Researcher: The target is a plasmid stabilization protein from Salegentibacter, possibly one domain of it: MAKDKPGAARKFKTDLLSEIRKISDYPYSFRPSIYFENENIREMIFKGYVIIFRIDSENKLILVFALLKHEDFPQ

The starting binder is a nanobody, numbered sequentially along its chain: QVQLVESGGGLVQAGGSLRLSCAASGFTFRYYVMYWYRQAPGKEREWVAAIDNLFDLQEYADSVKGRFTISRDNAKNTVYLQMNSLKPEDTAVYYCYVFIRGEYWGQGTQVTVSA

Structure prediction before any mutation:
Amino acid sequence: MAKDKPGAARKFKTDLLSEIRKISDYPYSFRPSIYFENENIREMIFKGYVIIFRIDSENKLILVFALLKHEDFPQ
Amino acid sequence: QVQLVESGGGLVQAGGSLRLSCAASGFTFRYYVMYWYRQAPGKEREWVAAIDNLFDLQEYADSVKGRFTISRDNAKNTVYLQMNSLKPEDTAVYYCYVFIRGEYWGQGTQVTVSA
């Protein structure tokens, strides 16, 4: 949680949210996740982080369900 | 196997507060976004709040913004929902939710807000 450096943490969060909002514009333009075998699960890379989301086209929803640090990817 | 167990529900007067907890097990909790949903009698289940696993990003349904606060403790594998200024329309069963390779729901905890 970003508690001790609010200015830098706030800008990072703002930038990340802006990128996440862009997912809904063209969700299938992002690559399928290497961790899942499902065409409706995609990845966005942001500053060394992987944002994994599910496309629910029936309800027109984007569900971000996991954020991973690139260096923490599973062995 | 994934398990989510909600607790903290109960009967409270309008204007009051409750804190819900959801204890999670069977998966690497710190990797996943956690969600709260609710379902009132005769209504569709609706999203309430979400919290990401890395950056303390919280999102809320418009109906609860400013009154509810979602938080998490990765050391305890627990997500919380602090509910303040409760209204009768907040009466519902509240569910913890995670998506991993499929949807996982807790059993739910009943919140009843009396006028």

Where does it sit?

Modeller: It covers the target's strand residues Leu63 to Leu68 and the helical face around Phe12, Lys13, Leu16 and Leu17. Every structure and binding outcome here is a computer prediction, not a measurement. Edits are to the binder, contact partners belong to the target, and each candidate is compared with its parent, the best design so far.

Researcher: Take binder Tyr35 to His with Asn53 to Asp. The tyrosine touches Leu63 and hydrogen-bonds to Val64's backbone; the asparagine touches Leu67 and bonds to its backbone. How is predicted binding affected?

Modeller: It decreases, and no reliable pose emerges. Shorter histidine may miss its partner, and aspartate cannot donate a hydrogen bond as asparagine does.

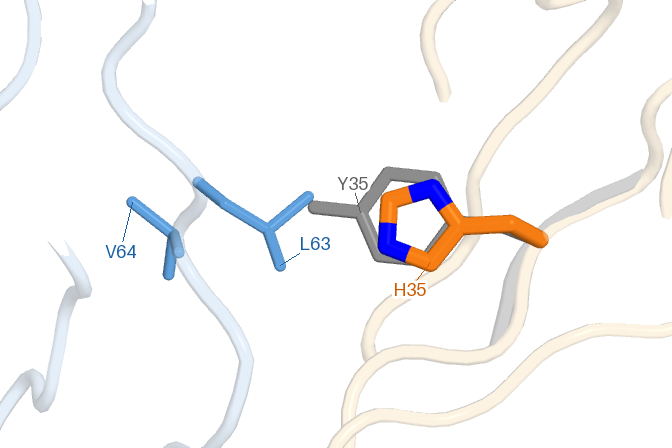
Binder Tyr35 to His, overlaid on the parent's pose near Leu63 and Val64, with the old side chain gray, the new one orange and target residues blue. Only one of the repeated predictions is pictured each time, with dashes for its possible hydrogen bonds; the text goes by what most predictions agree on, which may be fewer bonds.

Researcher: Does Leu57 to Ile with Tyr97 to Arg weaken or strengthen the grip? Leu57 lies against Lys13, Leu16 and Leu17, and Tyr97 against Leu63.

Modeller: It weakens the predicted grip and leaves the placement uncertain. Arginine may be a poor neighbour for hydrophobic Leu63, though neither edit is isolated.

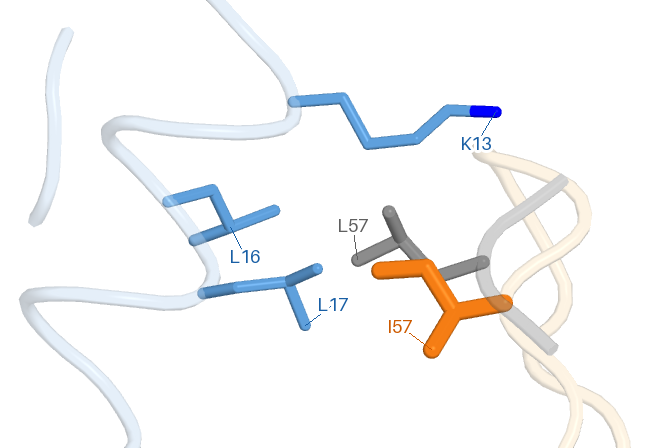
Leu57 to Ile beside Lys13, Leu16 and Leu17.

Researcher: What follows from Phe55 to Leu, Tyr97 to Glu and Arg101 to Gly? Phe55 meets Phe12, Leu16, Tyr49 and Leu67, and its backbone bonds to Lys13. Tyr97 covers Leu63, while Arg101 touches Phe36 and bonds to the backbone of target Tyr35.

Modeller: Reduced predicted binding, without a dependable pose. Charge again arrives beside Leu63, and glycine has no side chain to reach the target's loop, so both are suspects. The starting design remains the parent.

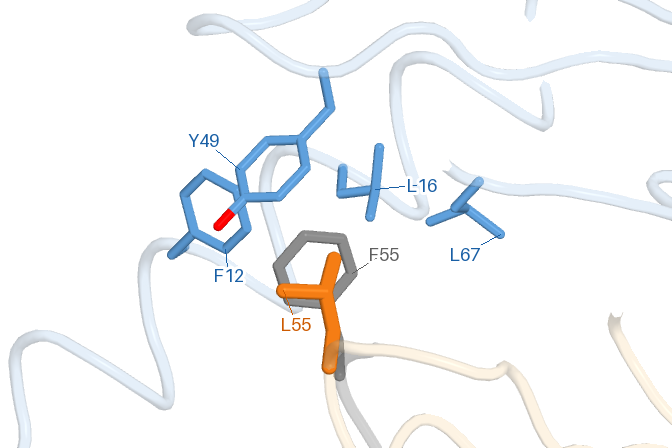
Phe55 to Leu among Phe12, Leu16, Tyr49 and Leu67.

Researcher: Is the binder worse after Tyr31 to Thr, Leu57 to Ile and Glu103 to Asp? Tyr31 rests on Leu68, Leu57 on the helix, and Glu103 forms a salt bridge with Arg54.

Modeller: No, it is predicted to bind better, and becomes the parent. Thr31 only grazes Phe65 through Leu68, Ile57 retains Lys13 and Leu17, and Asp103 keeps the salt bridge. These contacts don't explain the gain, but Ile57 is evidently tolerable, which casts more suspicion on Arg97 earlier.

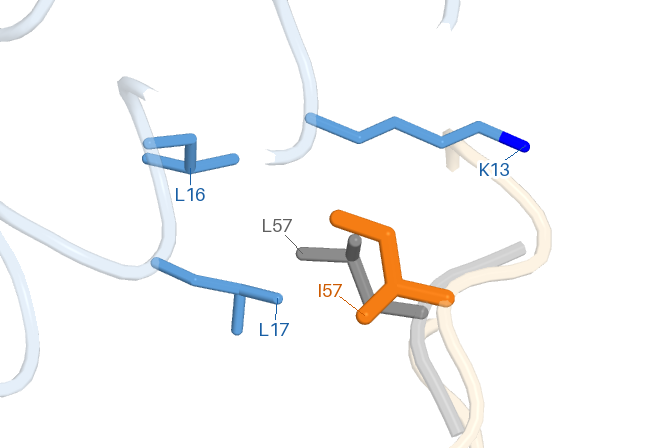
Leu57 to Ile with Lys13, Leu16 and Leu17.

Researcher: Do binder Tyr35 to Ile and Phe55 to Trp make it weaker? The originals contact Leu63 and Val64, and the hydrophobic patch around Phe12, respectively.

Modeller: Yes, much weaker in the prediction, with no trustworthy pose. Isoleucine lacks a hydroxyl to offer Val64's backbone, and tryptophan may crowd the patch.

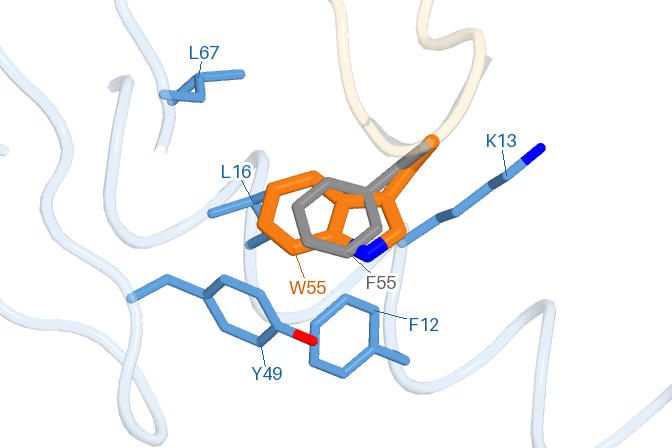
Phe55 to Trp near Phe12, Lys13, Leu16, Tyr49 and Leu67.

Researcher: Asp52 just brushes Leu67, as Ile100 does Phe36 and Phe65. Does Asp52 to Phe with Ile100 to Val raise, lower or preserve binding?

Modeller: It raises predicted binding, and both edits carry forward. Phe52 nestles against Ile20 and Leu67, while Val100 makes no lasting contact. Binder Asp56 gains a salt bridge to Lys13, and Tyr97 a hydrogen bond to Arg54. Replacing a charge with a ring on this greasy surface is the likeliest benefit.

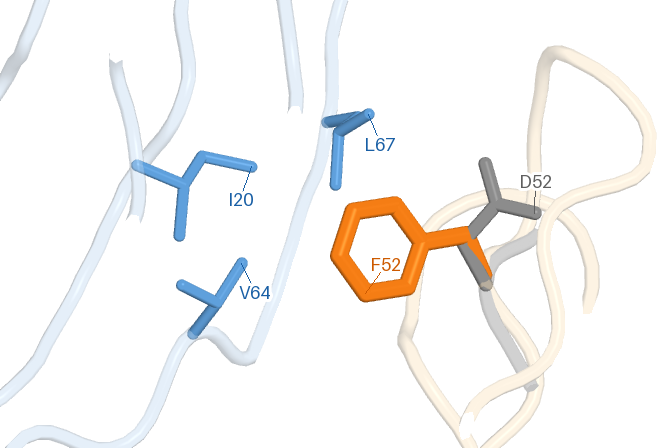
Asp52 to Phe beside Ile20, Val64 and Leu67.

Researcher: How would you classify Thr31 to Met with Ile57 to Phe? In this parent, Thr31 touches Leu68, and Ile57 touches Lys13 and Leu17.

Modeller: Predicted binding decreases, so the parent stays. Met31 still meets Leu68, but Phe57 trades Leu17 for Leu16, and Lys13 loses its bonds to Asp56 and Phe55's backbone. The larger ring may displace this binder loop.

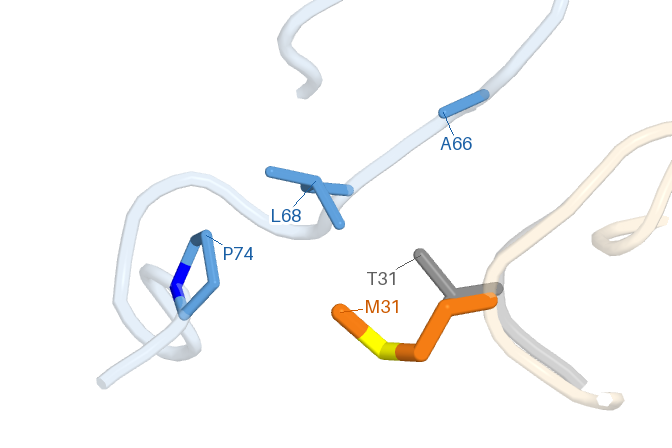
Thr31 to Met near Ala66, Leu68 and Pro74.

Researcher: Phe55 occupies the Phe12 patch, and Phe99 contacts Ile41, Arg54, Leu63 and Phe65. What do Phe55 to Val and Phe99 to Met do to the grip?

Modeller: They strengthen it in the model, giving a new parent. Val55 keeps Phe12, Tyr49 and Leu67 but gives up Leu16 and the Lys13 bond; Met99 loses only Ile41. Binder Thr31 now reaches Phe73, and Glu59 reaches Leu17. Smaller hydrophobic side chains may let the surfaces settle together.

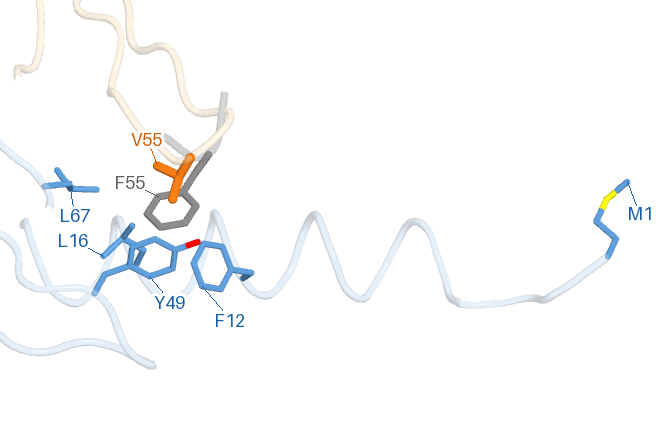
Phe55 to Val with Met1, Phe12, Leu16, Tyr49 and Leu67.

Researcher: What is the consequence of Tyr32 to Arg with Gln58 to Thr? Tyr32 lies on Phe65 and Ala66; Gln58 has no stable partner.

Modeller: Greatly reduced predicted binding, and an unresolved pose. Either losing the ring or disturbing the loop around position 58 could be responsible.

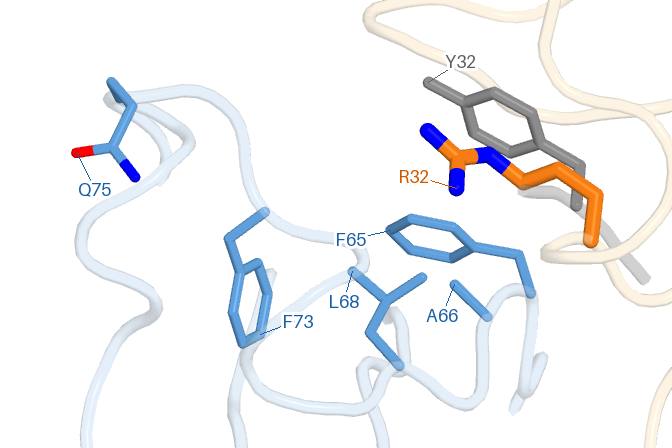
Tyr32 to Arg near Phe65, Ala66, Leu68, Phe73 and Gln75.

Researcher: Is it a worse binder with Arg30 to Ser and Gln58 to Thr? Neither original touches the target consistently.

Modeller: Yes, far worse by prediction, with no credible pose. Contacts don't account for that, but Thr58 recurs, and its branched side chain might alter the loop's shape.

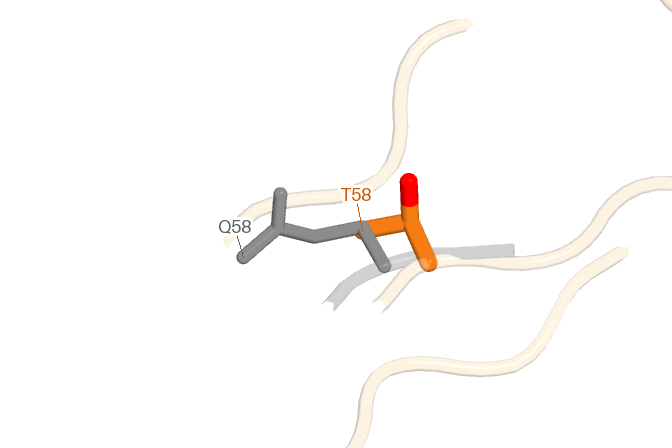
Gln58 to Thr, with no target residue close enough to draw.

Researcher: Do Tyr32 to Arg, Gln58 to Thr and Gly102 to Arg weaken it? Of the originals, only Tyr32 has steady partners, Phe65 and Ala66.

Modeller: Yes, the predicted loss is large and the placement again uncertain. Thr58 is the common thread, although it never appears alone.

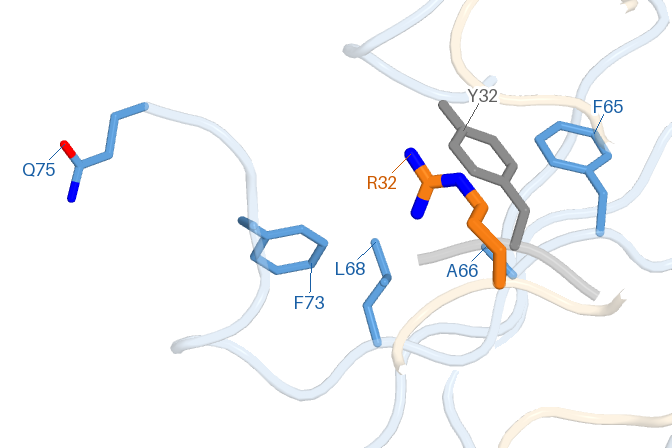
Tyr32 to Arg alongside Phe65, Ala66, Leu68, Phe73 and Gln75.

Researcher: Which way does binding move with Tyr97 to Lys and Arg101 to Tyr? Tyr97 contacts Leu63, and Arg101 the target's Tyr35 and Phe36.

Modeller: The prediction drops sharply, without a convincing pose, so the parent is unchanged. Like arginine and glutamate, lysine puts charge beside Leu63, and Tyr101 may not reproduce arginine's bond to the target backbone.

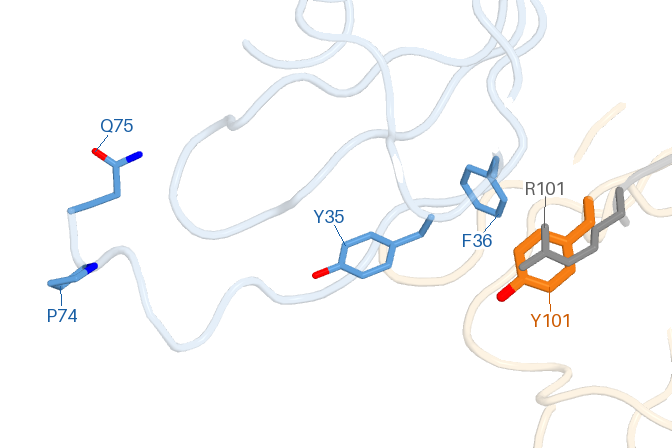
Arg101 to Tyr near target Tyr35, Phe36, Pro74 and Gln75.

Researcher: How do you classify Tyr32 to Arg with Asn53 to Val? Tyr32 covers Phe65 and Ala66, and Asn53 touches Leu67 and bonds to its backbone.

Modeller: Predicted binding increases, and this becomes the parent. Arg32 hydrogen-bonds to Gln75's backbone, while Val53 has no persistent contact. Elsewhere in the binder, Thr31 shifts from Phe73 to Leu68, Val33 gains Ala66, and Ile57 takes over Phe12 from Val55. Arginine's reach may help, and its acceptance here points further toward Thr58 in the earlier losses.

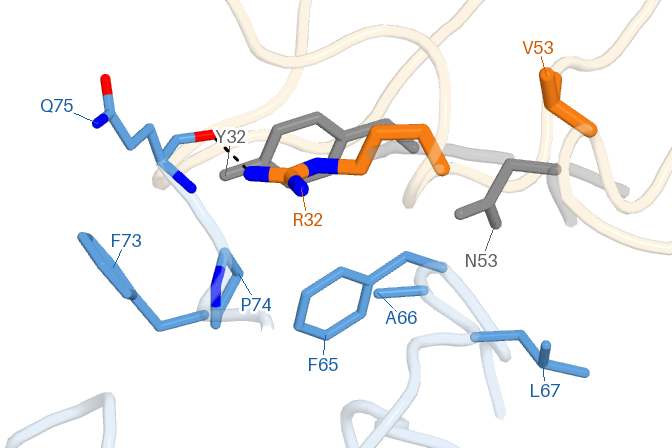
Tyr32 to Arg and Asn53 to Val with Phe65, Ala66, Leu67, Phe73, Pro74 and Gln75.

Researcher: Phe52 now contacts Ile20, Val64 and Leu67, and Glu59 contacts Leu17. Do Phe52 to Leu and Glu59 to Arg loosen or tighten the grip?

Modeller: They loosen the predicted grip greatly, leaving no reliable pose. Leucine may underfill the ring's space, and Arg59 could be repelled by the target's nearby Arg21.

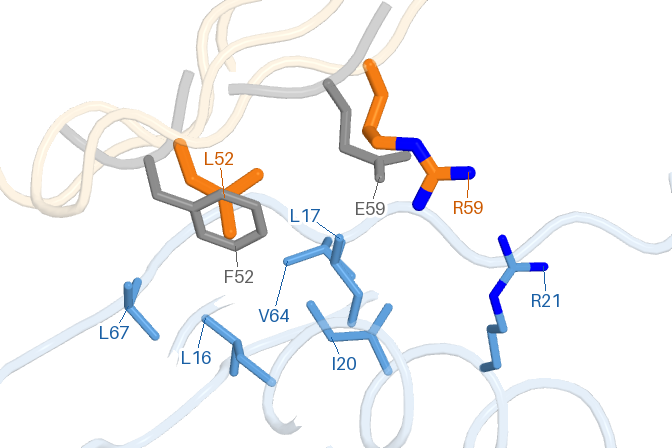
Phe52 to Leu and Glu59 to Arg near Leu16, Leu17, Ile20, Arg21, Val64 and Leu67.

Researcher: What comes of Thr31 to Leu with Val53 to Pro? Thr31 touches Leu68 and shares a backbone hydrogen bond with Leu67; Val53 has no regular partner.

Modeller: Reduced predicted binding. Leu31 keeps both interactions, and Pro53 reaches Leu67. Binder Arg32 gains Phe65 and Ala66, Val33 loses Ala66, and Val55 swaps Leu67 for Phe12. This reshuffling gives no clear explanation, though proline may constrain the loop.

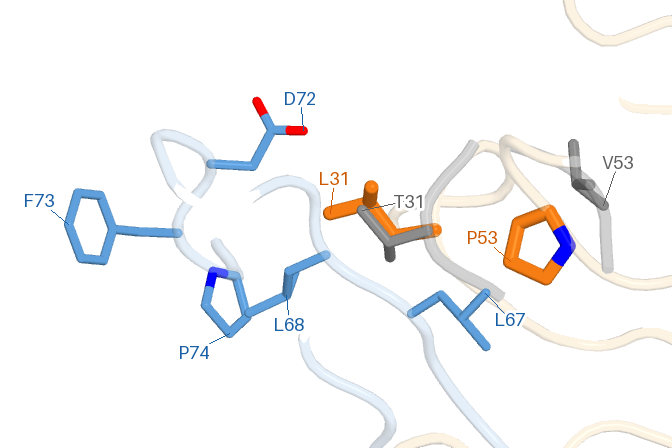
Thr31 to Leu and Val53 to Pro beside Leu67, Leu68, Asp72, Phe73 and Pro74.

Researcher: Is it worse than the parent after Val55 to Phe and Gly102 to Arg? Val55 meets Tyr49 and Leu67, while Gly102 makes no sustained contact.

Modeller: Yes, it is predicted to bind far worse. Phe55 adds Phe12, but binder Leu54 loses Leu68, and Arg102 finds no steady partner. The ring may crowd its loop, or position 102 may need glycine's flexibility.

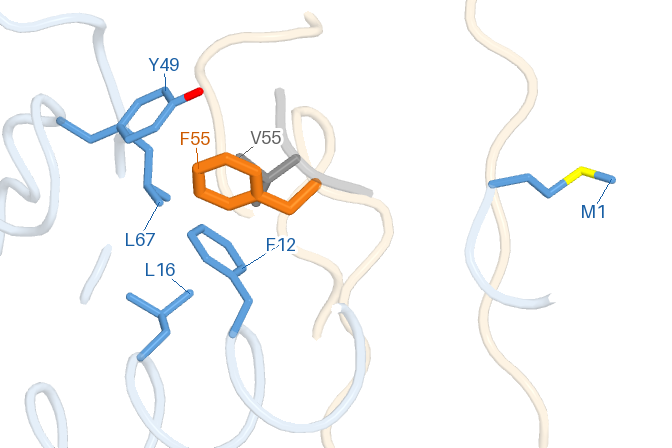
Val55 to Phe among Met1, Phe12, Leu16, Tyr49 and Leu67.

Researcher: Which design is best overall?

Modeller: The parent that introduces Arg32 and Val53, also carrying Thr31, Phe52, Val55, Ile57, Met99, Val100 and Asp103. It has a confidently modelled interface and far better predicted binding than the start: QVQLVESGGGLVQAGGSLRLSCAASGFTFRTRVMYWYRQAPGKEREWVAAIFVLVDIQEYADSVKGRFTISRDNAKNTVYLQMNSLKPEDTAVYYCYVMVRGDYWGQGTQVTVSA

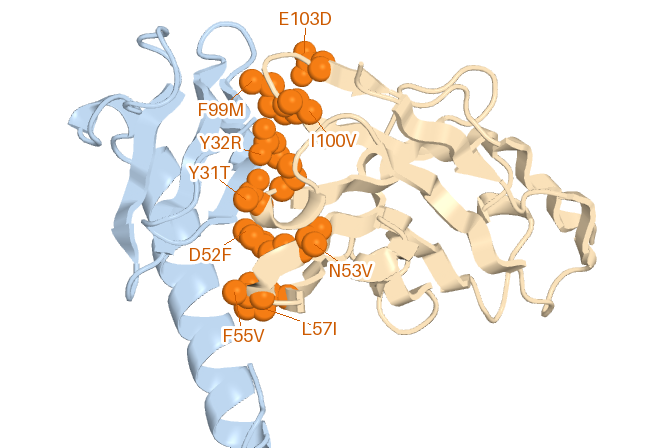
The final complex, with the target pale blue, the binder pale orange and side chains that differ from the start as orange spheres.

Researcher: What does this target want from a binder?

Modeller: The predictions favor hydrogen bonds to its strand backbone, surrounded by well-fitted hydrophobic side chains. Binder Thr31 and Val33 pair backbones with Leu67 and Phe65, and binder Tyr35 bonds to Val64. Phe52 supplies a ring against Ile20, Val64 and Leu67, while aliphatic Leu54, Val55 and Ile57 cover the surface from Tyr49 to Phe12. Tyr97 and Met99 cover Leu63. Around the edges, arginines at 32 and 101 reach target backbone, and an acid at 103 pairs with Arg54.

They disfavor charge at 97, replacing binder Tyr35, large rings at 55 or 57, threonine at 58 and arginine at 102. Because every candidate combines edits, each of those warnings remains an inference.